Designing a nanobody against an archaeal copper-binding protein

The surface this nanobody covers is a patch of strands and loops on a copper-binding protein from a Nitrososphaerota archaeon. Two histidines and an aspartate lie on the strands, while the loops present leucine, proline and phenylalanine among polar neighbours.

Target sequence: MLEESGFGFLQGPSNMLNTTNATATNNTLISKSVQINSADTKEGTDGKSVNIDLQIQPYPISKNVDSQFMITFLQPSTQTVQVHVDYDFAITKMNSEVFRASSKTGQPLLHTAEGIVKIPYKFEEPGQYSLQVSIMGINFIPIQTEQALFDLKIS

Starting nanobody: QVQLAESGGGLVQAGGSLRLSCAASGRTSSIFAMGWFRQAPGKERDFVAGIYWSDGSTYYADSVKGRFTITRDNYKNTLYLQMDSLKPEDTAVYYCKGNRIGWDSDKAYEVWGQGTLVTVSS

Numbering runs sequentially along each chain, without an antibody scheme. At the start, binder CDR1 meets target Asp86 and Leu109, CDR2 lies against target His84 and His111, and CDR3 reaches target Met136, Pro142 and Thr145. All three loops join the framework around target Phe140.

Structures and outcomes alike are computed rather than measured, with each effect coming from a comparison of predicted interfaces. Each round makes replacements in the best design so far, the incumbent, and they are carried forward only if the variant takes its place.

1. Q: What follows from Y52W/D106L, in CDR2 and CDR3? A: Predicted binding is much stronger, and this variant becomes the incumbent. Like the tyrosine before it, binder Trp52 rests against target His84, His111 and Phe140, but its hydrogen bond goes to target Asp86 instead of the Phe140 backbone. An indole offers a broad face for neighbouring rings and an NH suited to a carboxylate. Binder Leu106 keeps the backbone hydrogen bond to target Thr145 while shedding a negative charge. The tryptophan is a plausible source of the gain, but neither replacement is tested alone.

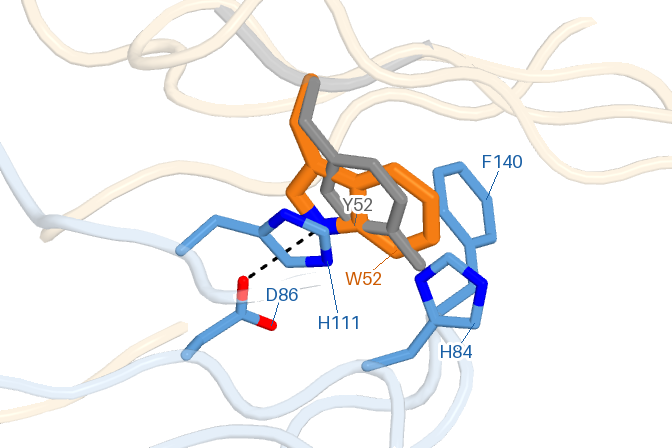
Y52W with target His84, Asp86, His111 and Phe140 in blue, the old side chain in gray overlaid on the new pose, and the new side chain in orange. Here and below, any dashes link polar atoms that lie close in one sampled model; the description keeps to bonds found in a majority of the models.

2. Q: How does the CDR1 pair S30G/M34L fare? A: It is predicted to bind worse. Before and after, binder position 30 only grazes target Pro108, and position 34 only grazes target Phe140, so the contacts do not explain the result. Glycine's flexibility or leucine's branched shape might unsettle the loop.

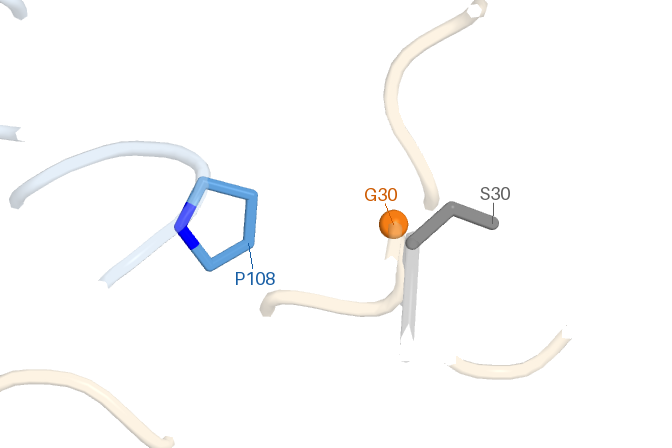
S30G beside target Pro108.

3. Q: What happens when CDR2 receives G50E/S57A? A: The calculation strongly disfavors the pair and finds no reliable placement for the nanobody. In the incumbent, binder Gly50 sits at the edge of target Phe140, and binder Ser57 hydrogen-bonds to target His111. Glutamate probably brings unwelcome bulk and charge near the phenyl ring, while alanine lacks serine's hydroxyl. Either could account for the loss.

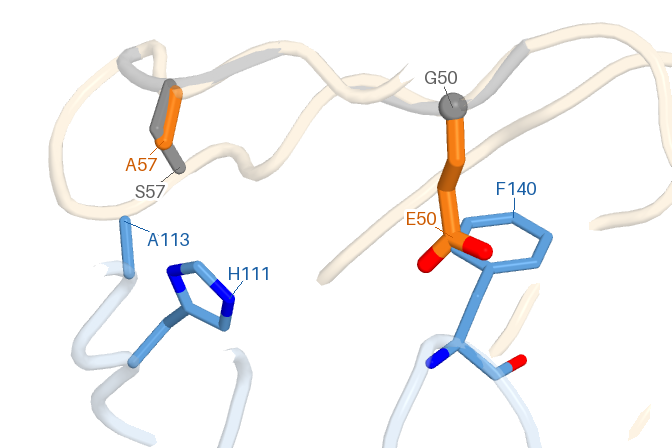
G50E/S57A laid onto the incumbent's pose, with target His111, Ala113 and Phe140.

4. Q: D55F/A108E removes a carboxylate from CDR2 and adds one to CDR3; with what result? A: Predicted binding is much weaker, and the bound arrangement becomes uncertain. Binder Asp55 lies against target His111, a polar pairing that phenylalanine cannot reproduce. Binder Ala108 lightly contacts target Met136 and Pro142, nonpolar neighbours that would offer a glutamate little compensation for losing water.

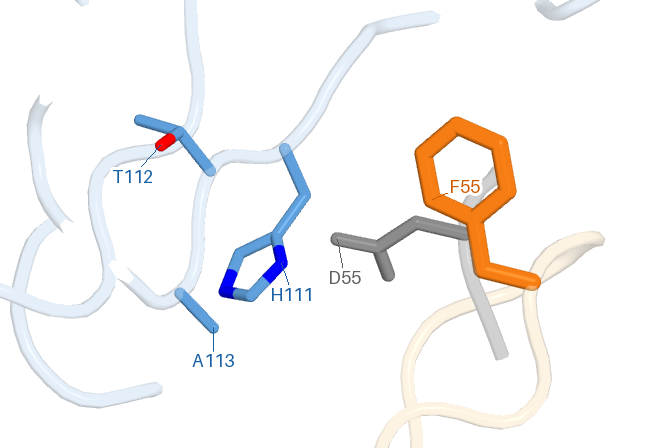
D55F superimposed on the incumbent's pose, near target His111, Thr112 and Ala113.

5. Q: What about I51M/K107I, in CDR2 and CDR3? A: This is predicted to destabilize the complex greatly, leaving no dependable new contacts. Binder Ile51 only brushes target Phe140, and binder Lys107 skims target Gly8, Met136, Gln144 and Thr145. Such faint contacts do not explain so large an effect, which may involve the nanobody's own packing or loop shape.

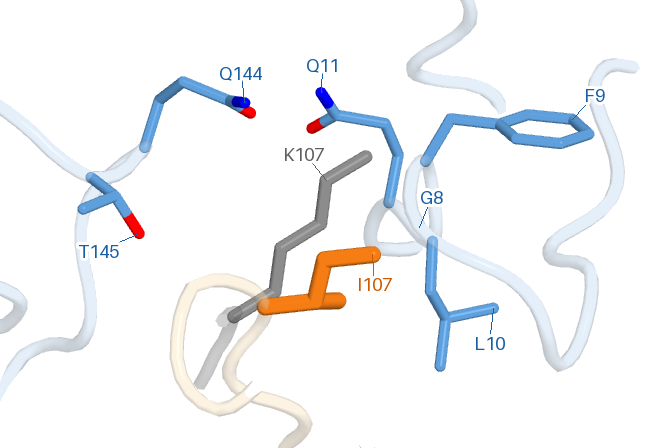
K107I placed in the incumbent's pose, with target Gly8, Phe9, Gln144 and Thr145.

6. Q: How does CDR3 respond to N99S/W103Y? A: The variant is predicted to bind far worse, and its position on the target is unresolved. Binder Asn99 hydrogen-bonds to the backbone of target Phe140 and sits against target Pro142; serine may be too short to do both. Binder Trp103 has no consistent target contact, although it could support the loop.

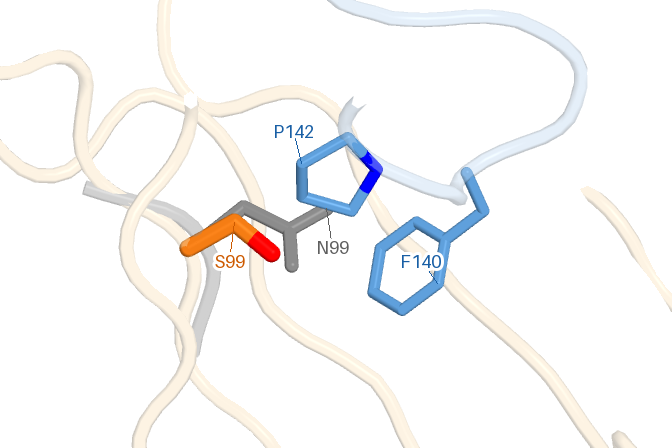
N99S overlaid on the incumbent's pose, beside target Phe140 and Pro142.

7. Q: What comes of exchanging two aromatic residues through W52R/Y109A? A: Predicted binding is far weaker, with no trustworthy docking. Arginine could in principle pair with target Asp86, but it lacks the broad ring system that binder Trp52 sets against target His84, His111 and Phe140. Binder Tyr109 makes only glancing contact with target Glu4, Ser5 and Phe9, yet its loss may also count.

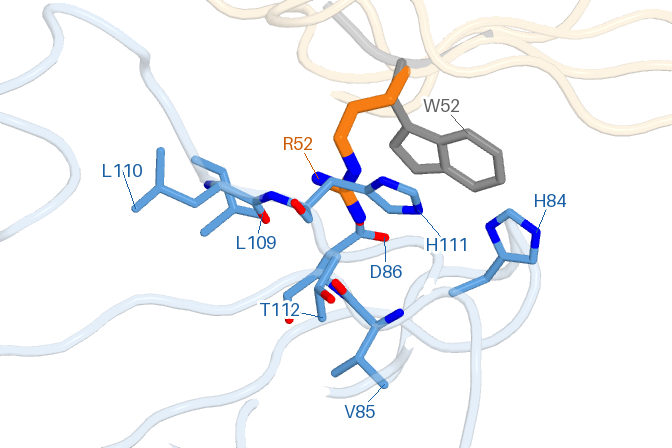
W52R in the incumbent's pose, among target His84, Asp86, Leu109 and His111.

8. Q: Suppose CDR1 takes two leucines, F32L/M34L? A: The pair is heavily disfavored by the calculation, which cannot settle on a binding mode. Binder Phe32 leans on target Asp86 and Leu109, and leucine would probably cover them less fully. M34L, at the fringe of target Phe140, also appears in the milder loss of round 2. That points toward F32L without isolating it.

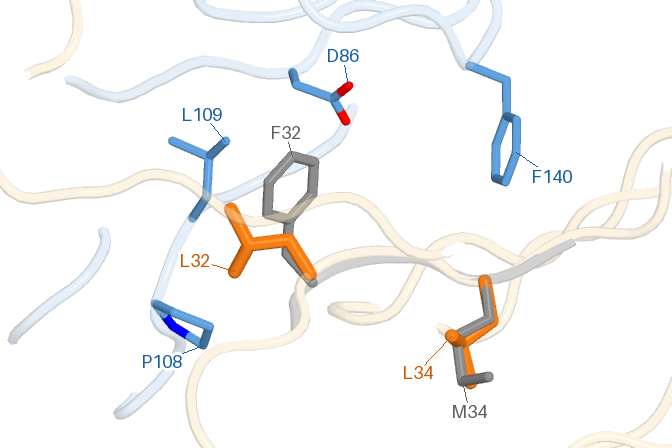
F32L/M34L laid onto the incumbent's pose, with target Asp86, Pro108, Leu109 and Phe140.

9. Q: Where does I31R/L106A, in CDR1 and CDR3, lead? A: To much weaker predicted binding and an uncertain placement. Binder Ile31 scarcely reaches target Pro108, and binder Leu106 bonds to target Thr145 through its backbone, which alanine could also do. The contacts offer no clear cause, though both replacements reduce hydrophobicity.

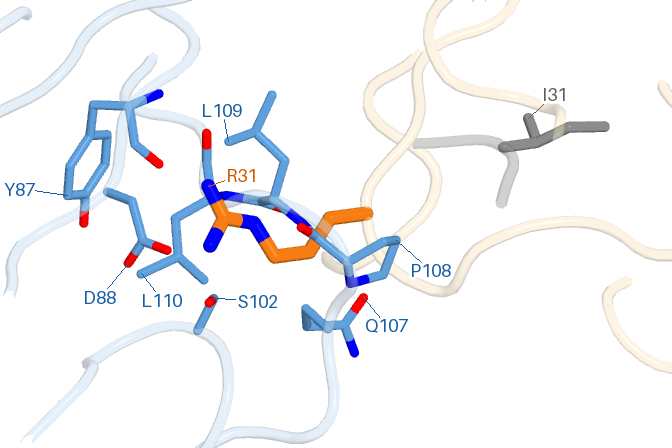
I31R superimposed on the incumbent's pose, near target Asp88, Gln107, Pro108 and Leu109.

10. Q: What is the effect of D55Y/N99I, in CDR2 and CDR3? A: It is predicted to destabilize the complex severely, and the new geometry is unreliable. Tyrosine puts a large ring where binder Asp55 meets target His111. Isoleucine has no counterpart to the amide of binder Asn99 for bonding to the target Phe140 backbone. Together with rounds 4 and 6, this suggests that both length and polarity matter at these positions.

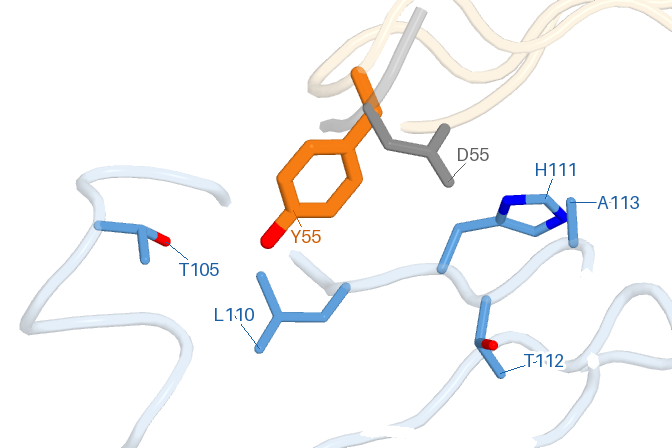
D55Y placed in the incumbent's pose, with target Leu110, His111 and Thr112.

11. Q: How does W52R/I101V compare with the incumbent? A: It is predicted to bind much worse, without a well-defined complex. Binder Ile101 contacts target Pro108 and Met136, and the shorter valine may reach them less well. Arginine again removes the indole beside target Asp86, and a large loss with a different partner adds to the suspicion on W52R.

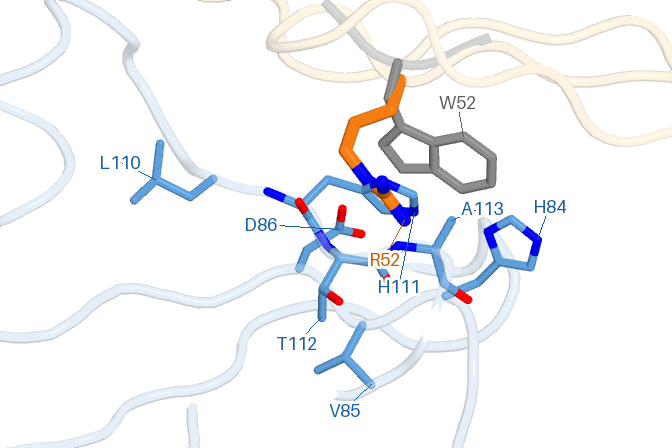
W52R overlaid on the incumbent's pose, beside target His84, Asp86 and His111.

12. Q: What does S29I/I31K do in CDR1? A: The calculation disfavors it sharply and gives no dependable orientation. Binder Ser29 and Ile31 both lie at the margin of target Pro108, so lost contacts explain little. As in round 9, a positive charge at binder position 31 accompanies the decline, but its share is unknown.

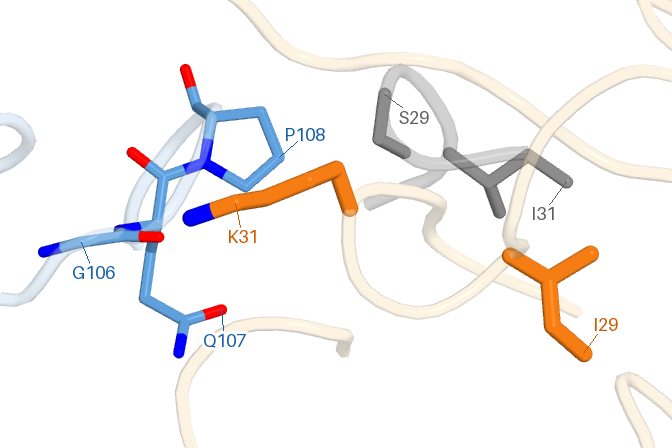
S29I/I31K in the incumbent's pose, with target Gly106, Gln107 and Pro108.

13. Q: And the adjacent CDR2 replacements W53Y/S54Q? A: Predicted binding is weaker. Binder Tyr53 grazes target Gln107 as tryptophan does. Binder Gln54 keeps serine's contacts with target Gln107 and Leu110 and the hydrogen bond to the target His111 backbone. Binder Ala108 even settles against target Pro142. The contacts leave the loss unexplained, although ordering a longer, more flexible glutamine may carry a cost.

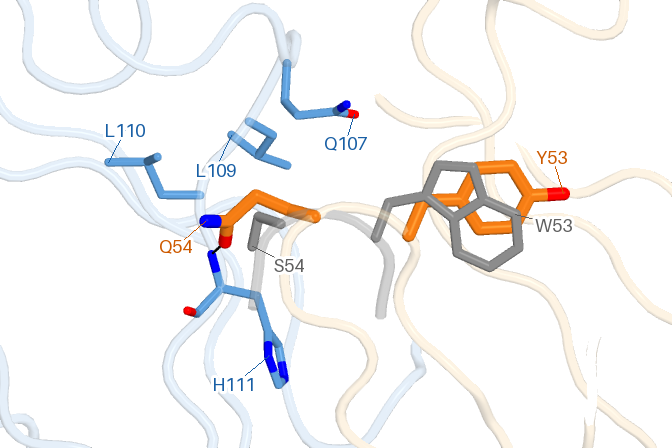
W53Y/S54Q with target Gln107, Leu109, Leu110 and His111.

14. Q: What if I31N/S54M alters CDR1 and CDR2 together? A: The variant is predicted to bind far worse and cannot be placed with confidence. Binder Ser54 fits against target Gln107 and Leu110 while bonding to the target His111 backbone. Methionine is larger and, unlike serine or glutamine, has no side-chain hydrogen-bond donor. That may explain a steeper loss than in round 13, but binder Asn31, near target Pro108, could contribute.

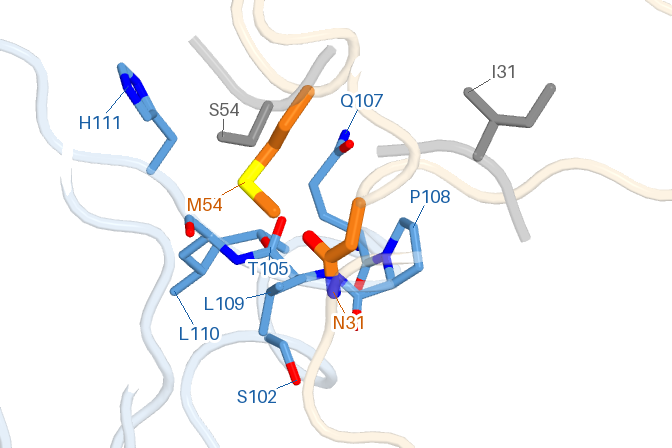
I31N/S54M laid onto the incumbent's pose, near target Gln107, Pro108, Leu110 and His111.

15. Q: What happens when W52R/W53T replaces both CDR2 tryptophans? A: A large destabilization of the complex is predicted, with no reliable structure. Binder Trp53 has only a light contact with target Gln107, whereas binder Trp52 engages target His84, Asp86, His111 and Phe140. All three variants with Arg52 fare much worse, suggesting that a charge complementary to the aspartate cannot substitute for the indole's shape.

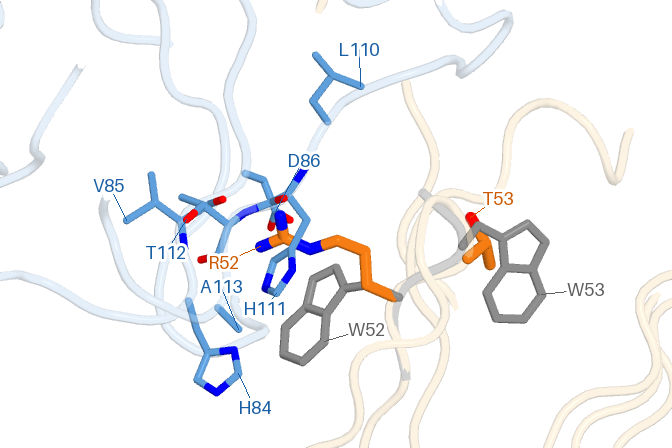
W52R/W53T superimposed on the incumbent's pose, with target His84, Asp86, Leu110 and His111.

16. Q: How does the CDR3 pair K107L/A108W turn out? A: Predicted binding is much weaker, and the docking is indeterminate. Tryptophan might suit target Met136 and Pro142 chemically, but it may not fit the space around binder Ala108. As in round 5, binder Lys107 also gives way to a hydrophobic residue near the polar target residues Gln144 and Thr145.

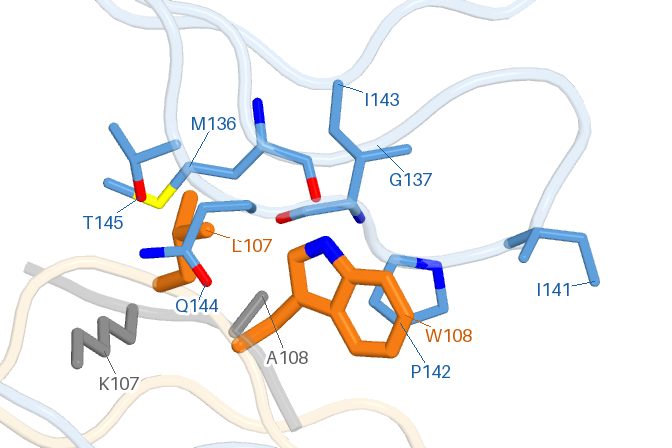
K107L/A108W placed in the incumbent's pose, beside target Met136, Pro142, Gln144 and Thr145.

17. Q: What comes of S30A/Y59L, in CDR1 and CDR2? A: The pair is favored by the calculation and joins Y52W/D106L in a new incumbent. Binder Ala30 brushes target Pro108 as serine does, and binder Leu59 keeps tyrosine's contact with target His84, so that contact needs no aromatic ring. Elsewhere, binder Ala108 closes onto target Pro142. This may help, but it also happens in round 13, so the contacts do not fully explain the gain.

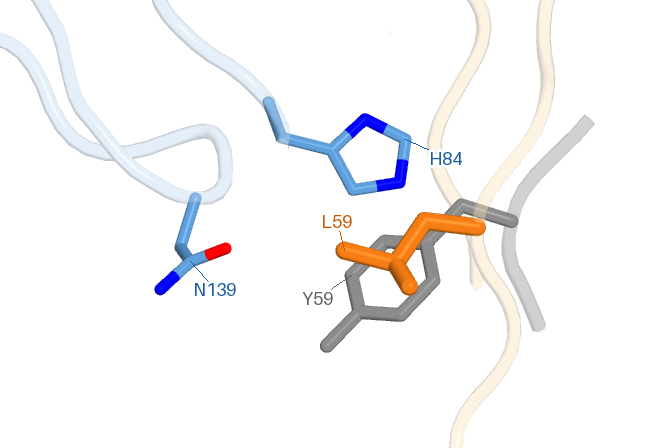
Y59L beside target His84 and Asn139.

18. Q: How does K107R/A108G, in CDR3, compare with this incumbent? A: It is predicted to bind worse. The nanobody shifts, and binder Arg107 presses against target Gln144, which lysine only skims. Binder Gly108 trades alanine's contact with target Pro142 for a bond between its backbone and that of target Ile143. Binder Trp52 gains a hydrogen bond to target His111 while binder Asp55 loses its own, and the backbones of binder Ser105 and Leu106 form new bonds with target Thr145. These gains apparently fail to repay the lost interactions or glycine's added flexibility.

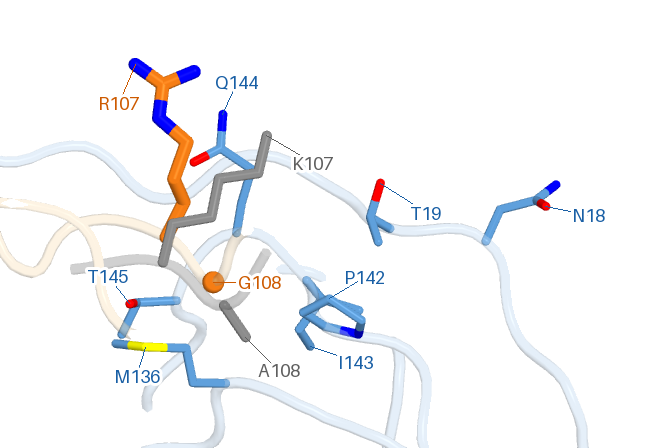
K107R/A108G with target Met136, Pro142, Ile143, Gln144 and Thr145.

The best design overall comes from round 17 and carries S30A/Y52W/Y59L/D106L. Its predicted binding is much stronger than that of the starting nanobody, and its interface is modelled with confidence.

Final nanobody: QVQLAESGGGLVQAGGSLRLSCAASGRTSAIFAMGWFRQAPGKERDFVAGIWWSDGSTLYADSVKGRFTITRDNYKNTLYLQMDSLKPEDTAVYYCKGNRIGWDSLKAYEVWGQGTLVTVSS

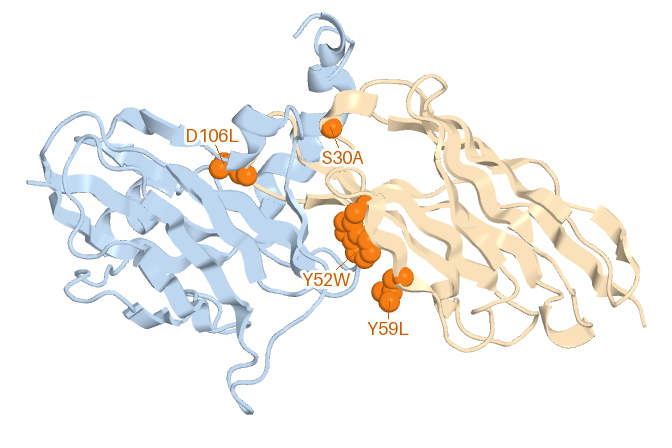
The whole final complex, with the target pale blue, the binder pale orange and the side chains that differ from the start as orange spheres.

What, then, does this target want? The predictions favor a nonpolar enclosure for target Phe140, built from binder Ala33, Phe37, Phe47 and Trp52, with binder Lys97 and Asn99 bonding to its backbone. Tryptophan at binder position 52 also spans target His84 and His111 and bonds to Asp86. Target His111 is served by short polar side chains: binder Ser54, Asp55 and Ser57.

Around this centre, the favored design sets binder Phe32 against target Asp86 and Leu109, binder Leu59 against target His84, binder Ile101 against target Met136, and binder Ala108 and Glu110 against target Pro142. Binder position 106 holds target Thr145 through its backbone.

Because the replacements come in pairs, advice on single binder positions remains an inference. The predictions disfavor variants with arginine at 52, glutamate at 50, leucine at 32, longer side chains at 54, aromatic rings at 55, or polar residues at 31, as well as those that give up Asn99, Lys107 or Ala108. They favor preserving close fit and compact polar contacts over simply adding bulk or hydrogen bonds.